Researcher: A lysine on one of the target's helices meets the nanobody's CDR1 and CDR2 loops at once. The target is a DUF304 domain-containing protein from Bacteroidota, possibly just one domain of it.

The target sequence is MKIQYKKKRLKYYLYFGIAWMLLGVMTLLFNEQLRWNDYAYIVLGMLHIGTYIYESRNQYLSIEDGFICKNSLFKKRINLSAVTCIKSVSGNYVLKTAKREMKIDVGLIDELSLLELNKILSKLNLEPSKTIFF

The starting nanobody is QVQLVETGGGLVQPGGSLKLSCAASGSISDDDIVGWYRQAPGKQRELVATMIDEGNPYSEDSVKGRFTISRDNAKNTVYLQMNSLKPEDTAVYYCNALLLSSGYRDYWGQGTQVTVSS

Folding the sequences together gives this model.
């Protein structure tokens, strides 16, 4: 099960990637002398499109076999049954275990996926003082 | 171990309807999250519809108003009613469940093919 990014975020990465690529191509076609910033437009376009492809395929979080995994380039996974505390910091979730914690940026999450995440987290057997859910 | 088996897929003309069924080998309760996903050739698997809370079905925008998820906990079965089918709906449809009794481990069916021919 995947917790999805907001669709608007993914669309913006694609649109900006295309815009940077078009700008880079236009500068290459019209400039008689290529400069470092002309190549930078192409590099930025490729980075945005690459980010779009990566995020659209992996999404923000994965919940599999009782584990929650953050799908960044530096993946981090936590056993949901090992979670001891859930708190909110600046409107974002922090899941704590005995030795690790995972910060979840709620603002990145699609509304439907946030409802799914909240139900899963609310059903963990935690004392009310240890969770923001109930 | 819970197994999910999808049925009801097939070939249908555009504008037609299908009802998919997902039979679970174990009990499904109102605390469980159930859903339907689809994967078209060359595309990633995408969410189609989910039921997070009892009586509150959700559908993705692309199928909203056409597809309706439901469940019968007495029969341990999840349904997807698909109306006004379009060629774009052609995919393998997968049943998914996150069961509270297993600590929210996810279970997947093997999928059923739905083909909408123009």
């Amino acid at each position: 099960m995947k917790i999805q990014y907001k669709k608007k975020r993914l669309k913006y990465y694609l649109y900006f990637g295309i815009a940077w690529m078009l700008l880079g191509v236009m500068t290459l076609l019209f400039n008689e002398q290529l400069r470092w910033n002309d190549y930078a437009y192409i590099v930025l376009g490729m980075l945005h499109i690459g980010t779009y492809i990566y995020e659209s395929r992996n999404q923000y979080l994965s919940i599999e076999d009782g584990f929650i995994c953050k799908n960044s380039l530096f993946k981090k996974r936590i056993n949901l049954s090992a979670v001891t505390c859930i708190k909110s910091v600046s409107g974002n979730y922090v899941l704590k275990t005995a030795k690790r914690e995972m910060k979840i940026d709620v603002g990145l999450i699609d509304e439907l996926s946030l409802l799914e995440l909240n139900k899963i987290l609310s059903k963990l057997n935690l004392e009310p003082s240890k969770t923001i859910f109930f | 171990q819970v197994q999910l088996v999808e049925t009801g897929g097939g070939l249908v003309q555009p504008g037609g309807s299908l009802k998919l069924s997902c039979a679970a080998s174990g009990s499904i309760s109102d605390d469980d999250i159930v859903g339907w996903y689809r994967q078209a050739p060359g595309k990633q698997r995408e969410l189609v519809a989910t039921m997070i809370d009892e009586g509150n079905p959700y559908s993705e925008d692309s199928v909203k108003g056409r597809f309706t998820i439901s469940r019968d906990n007495a029969k341990n079965t999840v349904y997807l009613q698909m109306n006004s089918l379009k060629p774009e709906d052609t995919a393998v449809y997968y049943c998914n469940a996150l069961l509270l009794s297993s600590g929210y481990r996810d279970y997947w069916g093997q999928g059923t093919q739905v083909t909408v021919s123009s």

How should I read the results?

Modeller: All structures and outcomes here are computed predictions, untested by experiment. That lysine is the target's Lys119, and numbering runs sequentially along each chain, without an antibody scheme. Every edit is to the nanobody, and each trial is compared with the parent, the best design so far.

Researcher: The first trial changes isoleucine 33 to valine, threonine 50 to serine and isoleucine 52 to alanine. What do the originals touch?

Modeller: Ile33 lies against the target's Lys119 and Ile120. Thr50 touches target Leu112 and hydrogen-bonds to Glu116. Ile52 covers target Leu115, Glu116 and Lys119, with a backbone hydrogen bond to the lysine. The set is predicted to be very harmful, leaving no reliable pose. Each side chain shrinks, probably loosening the fit against the helix, but their effects cannot be separated.

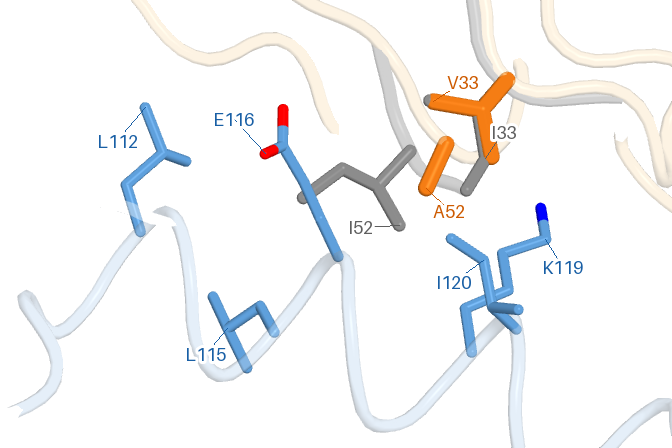
Isoleucine 52 to alanine and isoleucine 33 to valine, overlaid on the parent's pose near target Leu115, Lys119 and Ile120, with old side chains gray, new ones orange and target residues blue. These views use one predicted model apiece and draw its polar contacts as dashes; the discussion ignores those that don't recur across predictions.

Researcher: What about isoleucine 52 to glycine alone, at that same patch?

Modeller: This too is predicted to be very harmful, and the complex becomes uncertain. Glycine offers no hydrophobic surface to target Leu115 and may make the loop too flexible.

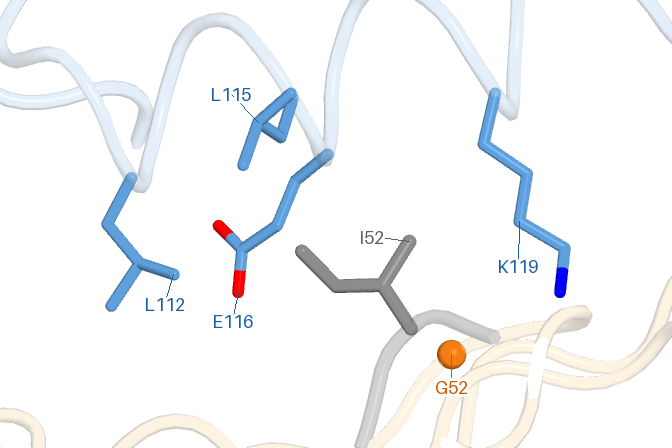
Isoleucine 52 to glycine, overlaid on the parent's pose beside target Leu115, Glu116 and Lys119.

Researcher: And aspartate 32 to glutamate, leucine 98 to methionine and leucine 100 to glycine?

Modeller: Asp32 grazes the target's Lys119, Leu98 rests on its Met1 and Ile120, and Leu100 brushes its Lys123. The combination is predicted to be harmful, with no dependable pose. Poorer CDR3 packing could contribute, as could the longer acid.

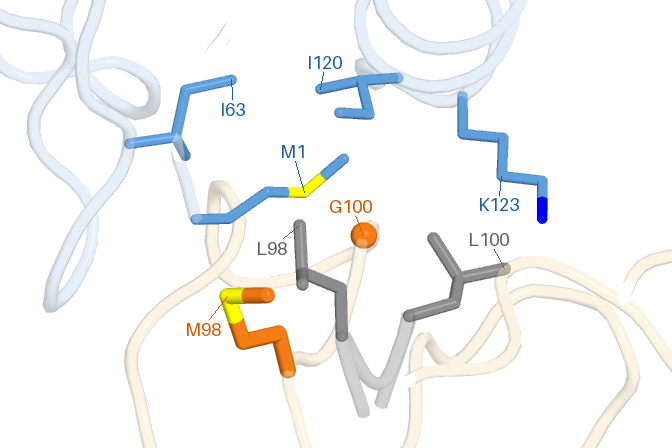
Leucine 98 to methionine and leucine 100 to glycine, with target Met1, Ile63, Ile120 and Lys123.

Researcher: Take aspartate 31 to serine, aspartate 32 to glutamate and tyrosine 58 to histidine.

Modeller: Asp31 forms a salt bridge with target Lys123, Asp32 skims Lys119, and Tyr58 leans on target Leu112 and Leu115. Together they are predicted to be very harmful, and the nanobody has no clear placement. Serine cannot keep the salt bridge, though that is only one possible cause.

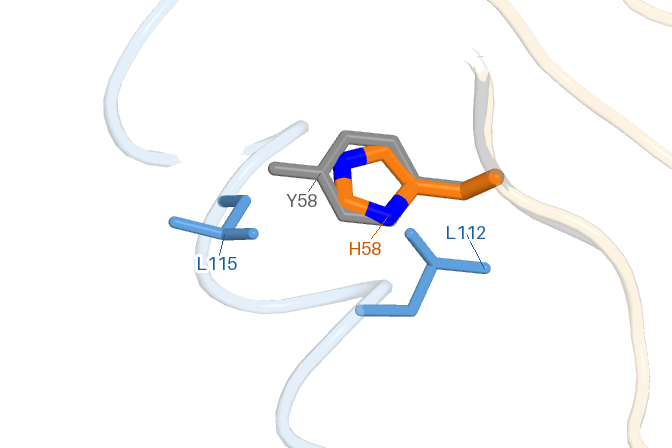
Tyrosine 58 to histidine, overlaid on the parent's pose by target Leu112 and Leu115.

Researcher: How about isoleucine 33 to leucine, threonine 50 to histidine and aspartate 106 to glycine?

Modeller: Ile33 and Thr50 sit on the target helix, while Asp106 in CDR3 hydrogen-bonds to the backbone of target Asp65. A very harmful effect is predicted, without a trustworthy pose. Histidine may crowd the helix, and glycine removes a bonding side chain, but neither is tested alone here.

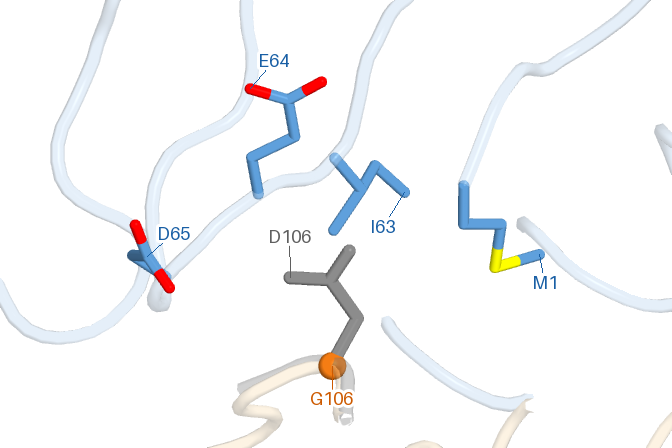
Aspartate 106 to glycine, overlaid on the parent's pose near target Met1, Glu64 and Asp65.

Researcher: Asp106 bonds to target Asp65 but also shares its charge. What does aspartate 106 to asparagine do?

Modeller: It is predicted to be very harmful, with the pose unresolved. Asparagine keeps the size and drops the charge, suggesting that the carboxylate, a strong hydrogen-bond acceptor, is worth more than any repulsion costs.

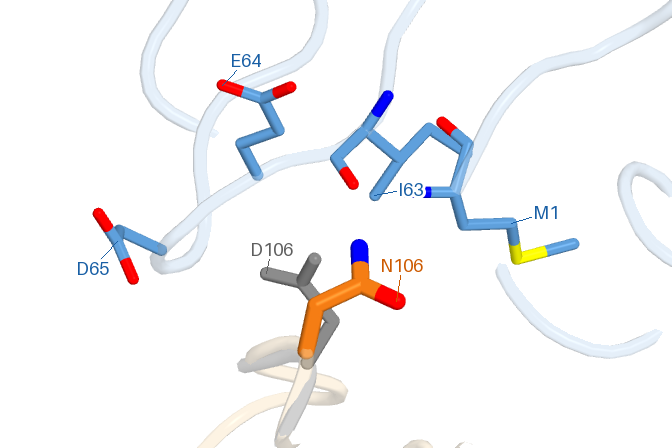
Aspartate 106 to asparagine, overlaid on the parent's pose near target Met1, Glu64 and Asp65.

Researcher: And aspartate 106 to leucine, in the same spot?

Modeller: Harmful, the prediction says, and again no firm pose emerges. Leucine's side chain cannot hydrogen-bond, which fits a need for the carboxylate.

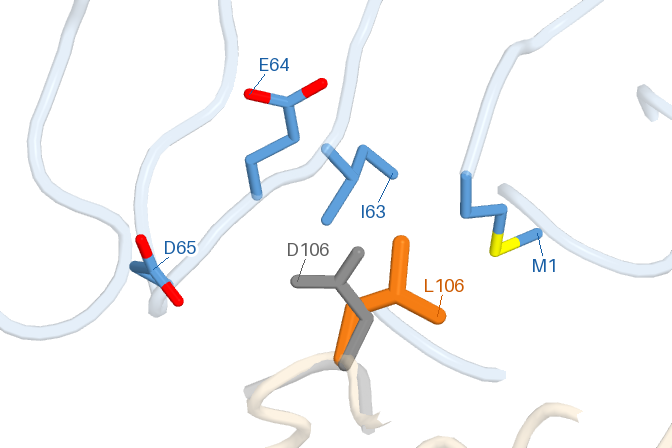
Aspartate 106 to leucine, overlaid on the parent's pose near target Met1, Ile63 and Asp65.

Researcher: Now tyrosine 58 to glutamate, where the ring lies on target Leu112 and Leu115.

Modeller: That is predicted to be helpful, and it becomes the parent. Glu58 touches only Leu115. The framework engages more: nanobody Gln44 meets target Ser56, Arg45 makes a backbone hydrogen bond to target Gln4, and Glu46 forms a salt bridge with target Lys7. Nanobody Tyr104 leaves target Lys123, and Asp106 loses its bond to Asp65. Removing the ring may let the nanobody settle differently.

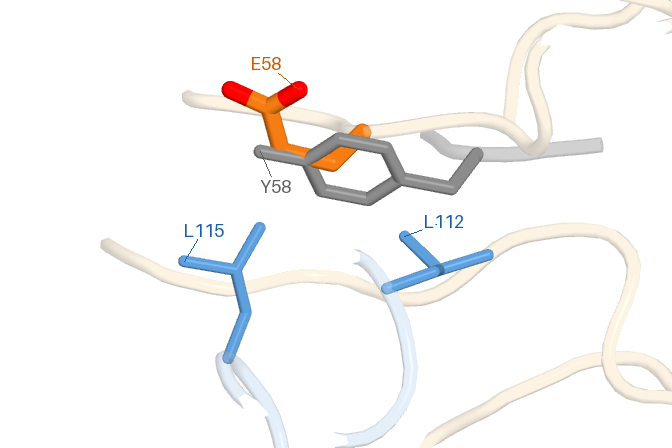
Tyrosine 58 to glutamate, with target Leu112 and Leu115.

Researcher: What of aspartate 31 to glutamate, threonine 50 to glutamate and leucine 100 to alanine?

Modeller: Asp31 pairs with target Lys123, which Leu100 also touches, and Thr50 bonds to target Glu116. The trio is predicted to be very harmful, and no convincing pose remains. An acid facing Glu116 could repel it, though the other edits may share the blame.

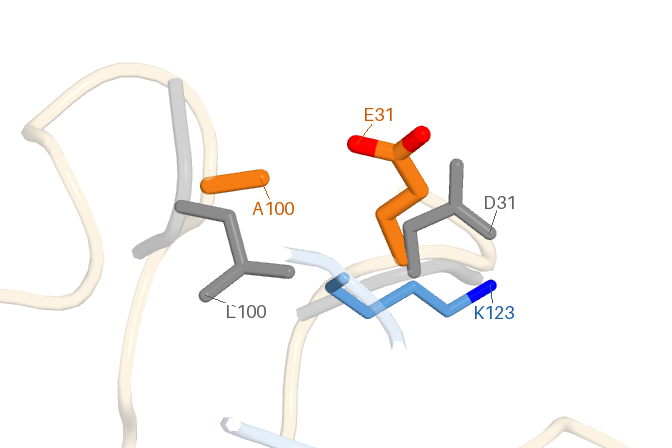
Aspartate 31 to glutamate and leucine 100 to alanine, overlaid on the parent's pose at target Lys123.

Researcher: Suppose that neighbour of target Lys123 changes alone, leucine 100 to tyrosine.

Modeller: The edit is predicted to be harmful. Tyr100 still touches Lys123, and nanobody Tyr104 returns to it while leaving target Leu80. The salt bridge from nanobody Glu46 to target Lys7 disappears. Perhaps the ring nudges the whole nanobody out of position.

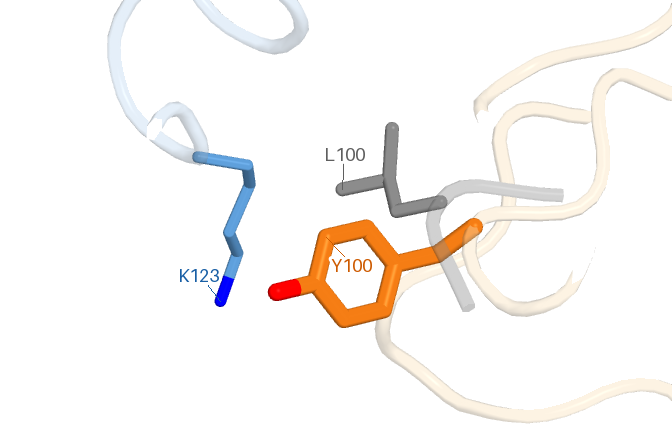
Leucine 100 to tyrosine, with target Lys123.

Researcher: What happens with aspartate 106 to phenylalanine?

Modeller: In this parent, Asp106 touches target Met1 and hydrogen-bonds to its backbone. The swap is predicted to be very harmful, with no credible pose. Like glycine, asparagine and leucine, phenylalanine lacks the carboxylate this site seems to need.

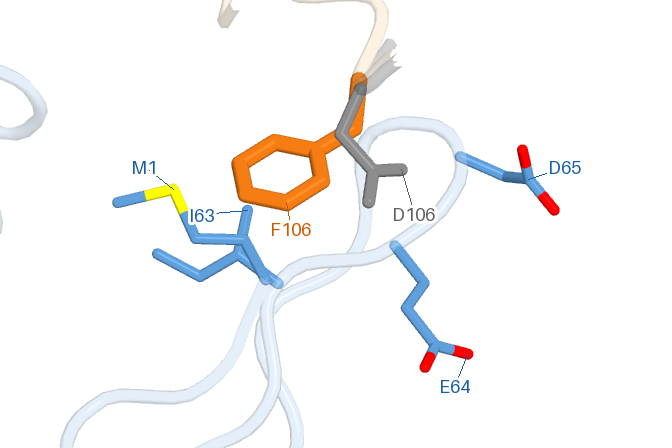
Aspartate 106 to phenylalanine, overlaid on the parent's pose near target Met1, Ile63 and Asp65.

Researcher: And isoleucine 52 to leucine?

Modeller: Ile52 now rests on target Leu115, with its backbone bond to Lys119. Leucine is predicted to be helpful and is carried forward. It keeps the Leu115 contact, though not that bond. Nanobody Asp53 gains a salt bridge to target Lys123, and Glu58 reaches target Leu112. The same hydrophobic bulk, branched farther from the backbone, may seat CDR2 better.

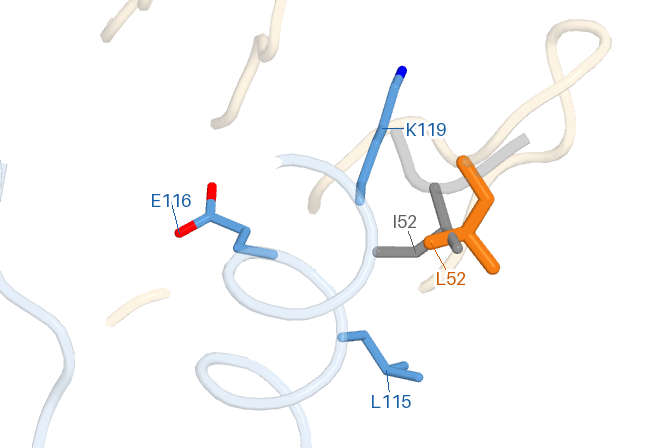
Isoleucine 52 to leucine, with target Leu115, Glu116 and Lys119.

Researcher: Consider glycine 35 to tyrosine.

Modeller: Gly35 only just reaches target Glu116. Tyrosine here is predicted to be very harmful, leaving the docking unclear. There is probably no room for a ring so close to the helix.

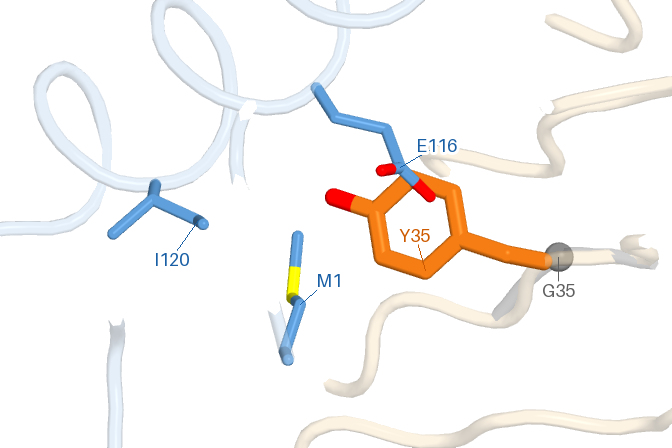
Glycine 35 to tyrosine, overlaid on the parent's pose near target Met1, Glu116 and Ile120.

Researcher: How does aspartate 32 to glutamate fare by itself?

Modeller: In this parent, Asp32 has a backbone hydrogen bond to target Lys119. Lengthening it is predicted to be harmful. Glu32 hardly meets the lysine, nanobody Met51 loses its backbone bond there, and the new Asp53 and Glu58 contacts go. Nanobody Leu47 and Leu52 gain backbone bonds to target Gln4 and Lys119 respectively, apparently without compensating. Aspartate may help shape the loop.

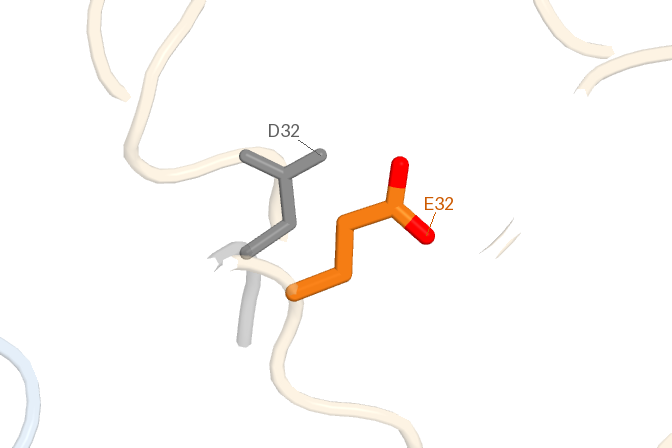
Aspartate 32 to glutamate, with no target residue near enough to draw.

Researcher: What about glycine 55 to asparagine, proline 57 to threonine and leucine 98 to phenylalanine?

Modeller: Gly55 and Pro57 have no lasting target contact, while Leu98 nestles against target Met1, Ile63 and Ile120. These edits are predicted to be helpful, and all pass into the parent. Phe98 keeps those partners, and Asn55 and Thr57 stay clear. Nanobody Ile33 gains target Met1, and Leu52 gains target Glu116. Asp31 replaces Asp32 in backbone bonding to target Lys119 but packs less on Lys123, and nanobody Tyr37 loses a hydrogen bond to Glu116. The ring may fill the hydrophobic patch better, or CDR2 may change shape; no edit can take sole credit.

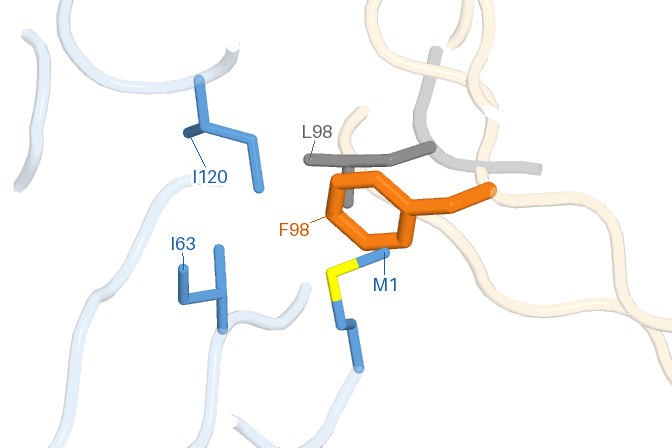
Leucine 98 to phenylalanine, with target Met1, Ile63 and Ile120.

Researcher: And phenylalanine 98 to tyrosine, on that patch?

Modeller: It is predicted to be harmless, ranking about level, so the parent stays. Tyr98 keeps the packing and hydrogen-bonds to the backbone of target Ile63. That bond may merely repay the cost of taking the hydroxyl out of water.

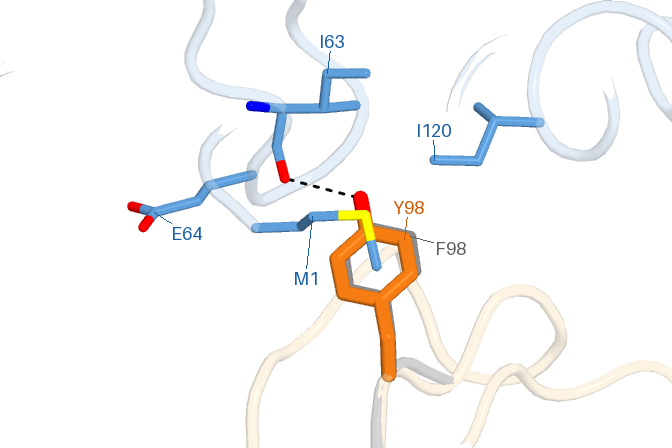
Phenylalanine 98 to tyrosine, with target Met1, Ile63, Glu64 and Ile120.

Researcher: What if phenylalanine 98 to tyrosine comes with aspartate 32 to threonine and aspartate 53 to threonine?

Modeller: Phe98 occupies the hydrophobic patch, and both aspartates lightly touch target Lys119. This grouping is predicted to be very harmful, with no settled pose. Since tyrosine alone is tolerated, suspicion falls on the threonines. Such faint contacts explain little, but loop shape or negative charge near the lysine may matter.

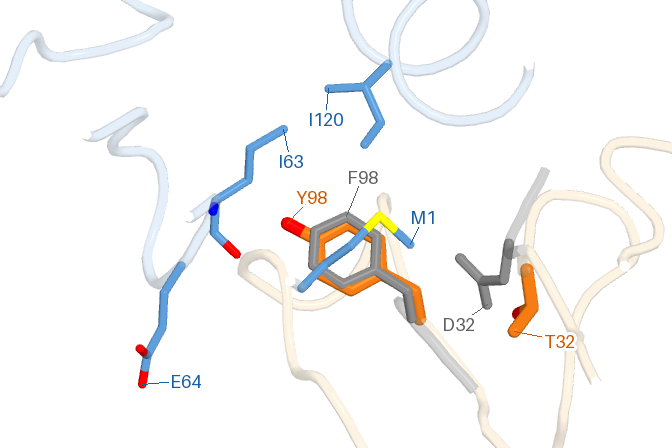
Phenylalanine 98 to tyrosine and aspartate 32 to threonine, overlaid on the parent's pose with target Met1, Ile63 and Ile120.

Researcher: And leucine 100 to methionine?

Modeller: Leu100 lies against target Ile120 and Lys123. Methionine is predicted to be harmless, with no real gain, and is not kept. It holds both contacts, and nanobody Asp30 adds a backbone bond to target Lys119. A flexible hydrophobic chain seems to fit where tyrosine's ring does less well.

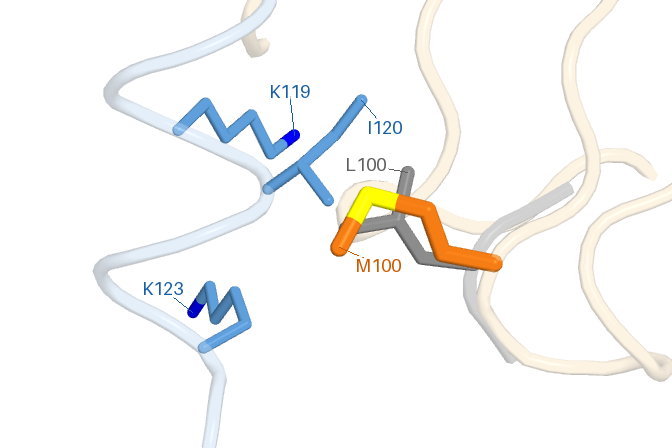
Leucine 100 to methionine, with target Lys119, Ile120 and Lys123.

Researcher: Which design comes out best overall?

Modeller: The one carrying Leu52, Asn55, Thr57, Glu58 and Phe98. It is predicted to be far better than the start, with moderate confidence in its interface.

Its sequence is QVQLVETGGGLVQPGGSLKLSCAASGSISDDDIVGWYRQAPGKQRELVATMLDENNTESEDSVKGRFTISRDNAKNTVYLQMNSLKPEDTAVYYCNAFLLSSGYRDYWGQGTQVTVSS

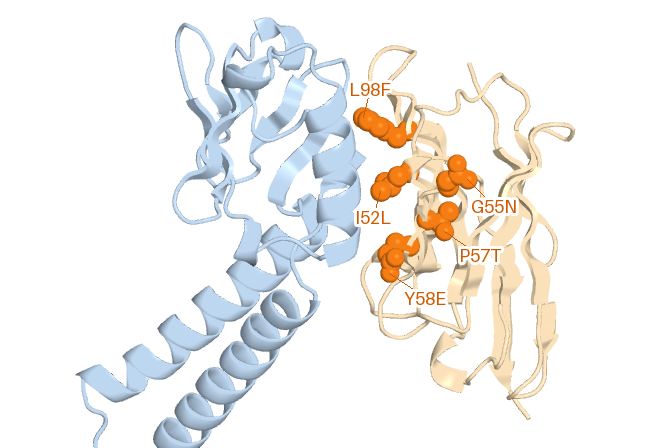
The final complex, with the target pale blue, the nanobody pale orange and side chains that differ from the start as orange spheres.

Researcher: So what does this target want from a binder?

Modeller: The predictions favor close packing along the target helix from Leu112 to Lys123. On the nanobody, that means leucine at 52, glutamate over tyrosine at 58, and leucine or methionine at 100. Phenylalanine or tyrosine at 98 suits the target's Met1, Ile63 and Ile120. Nanobody Ile33 and Thr50 also carry the interface, though neither is tested alone.

Acids on the nanobody complete it: Asp31 pairs with target Lys123, Glu46 with target Lys7, and Asp106 bonds to the backbone of target Met1. The predictions argue against replacing the nanobody's Asp106, lengthening Asp32, stripping the side chain from 52, or putting tyrosine at 35 or 100.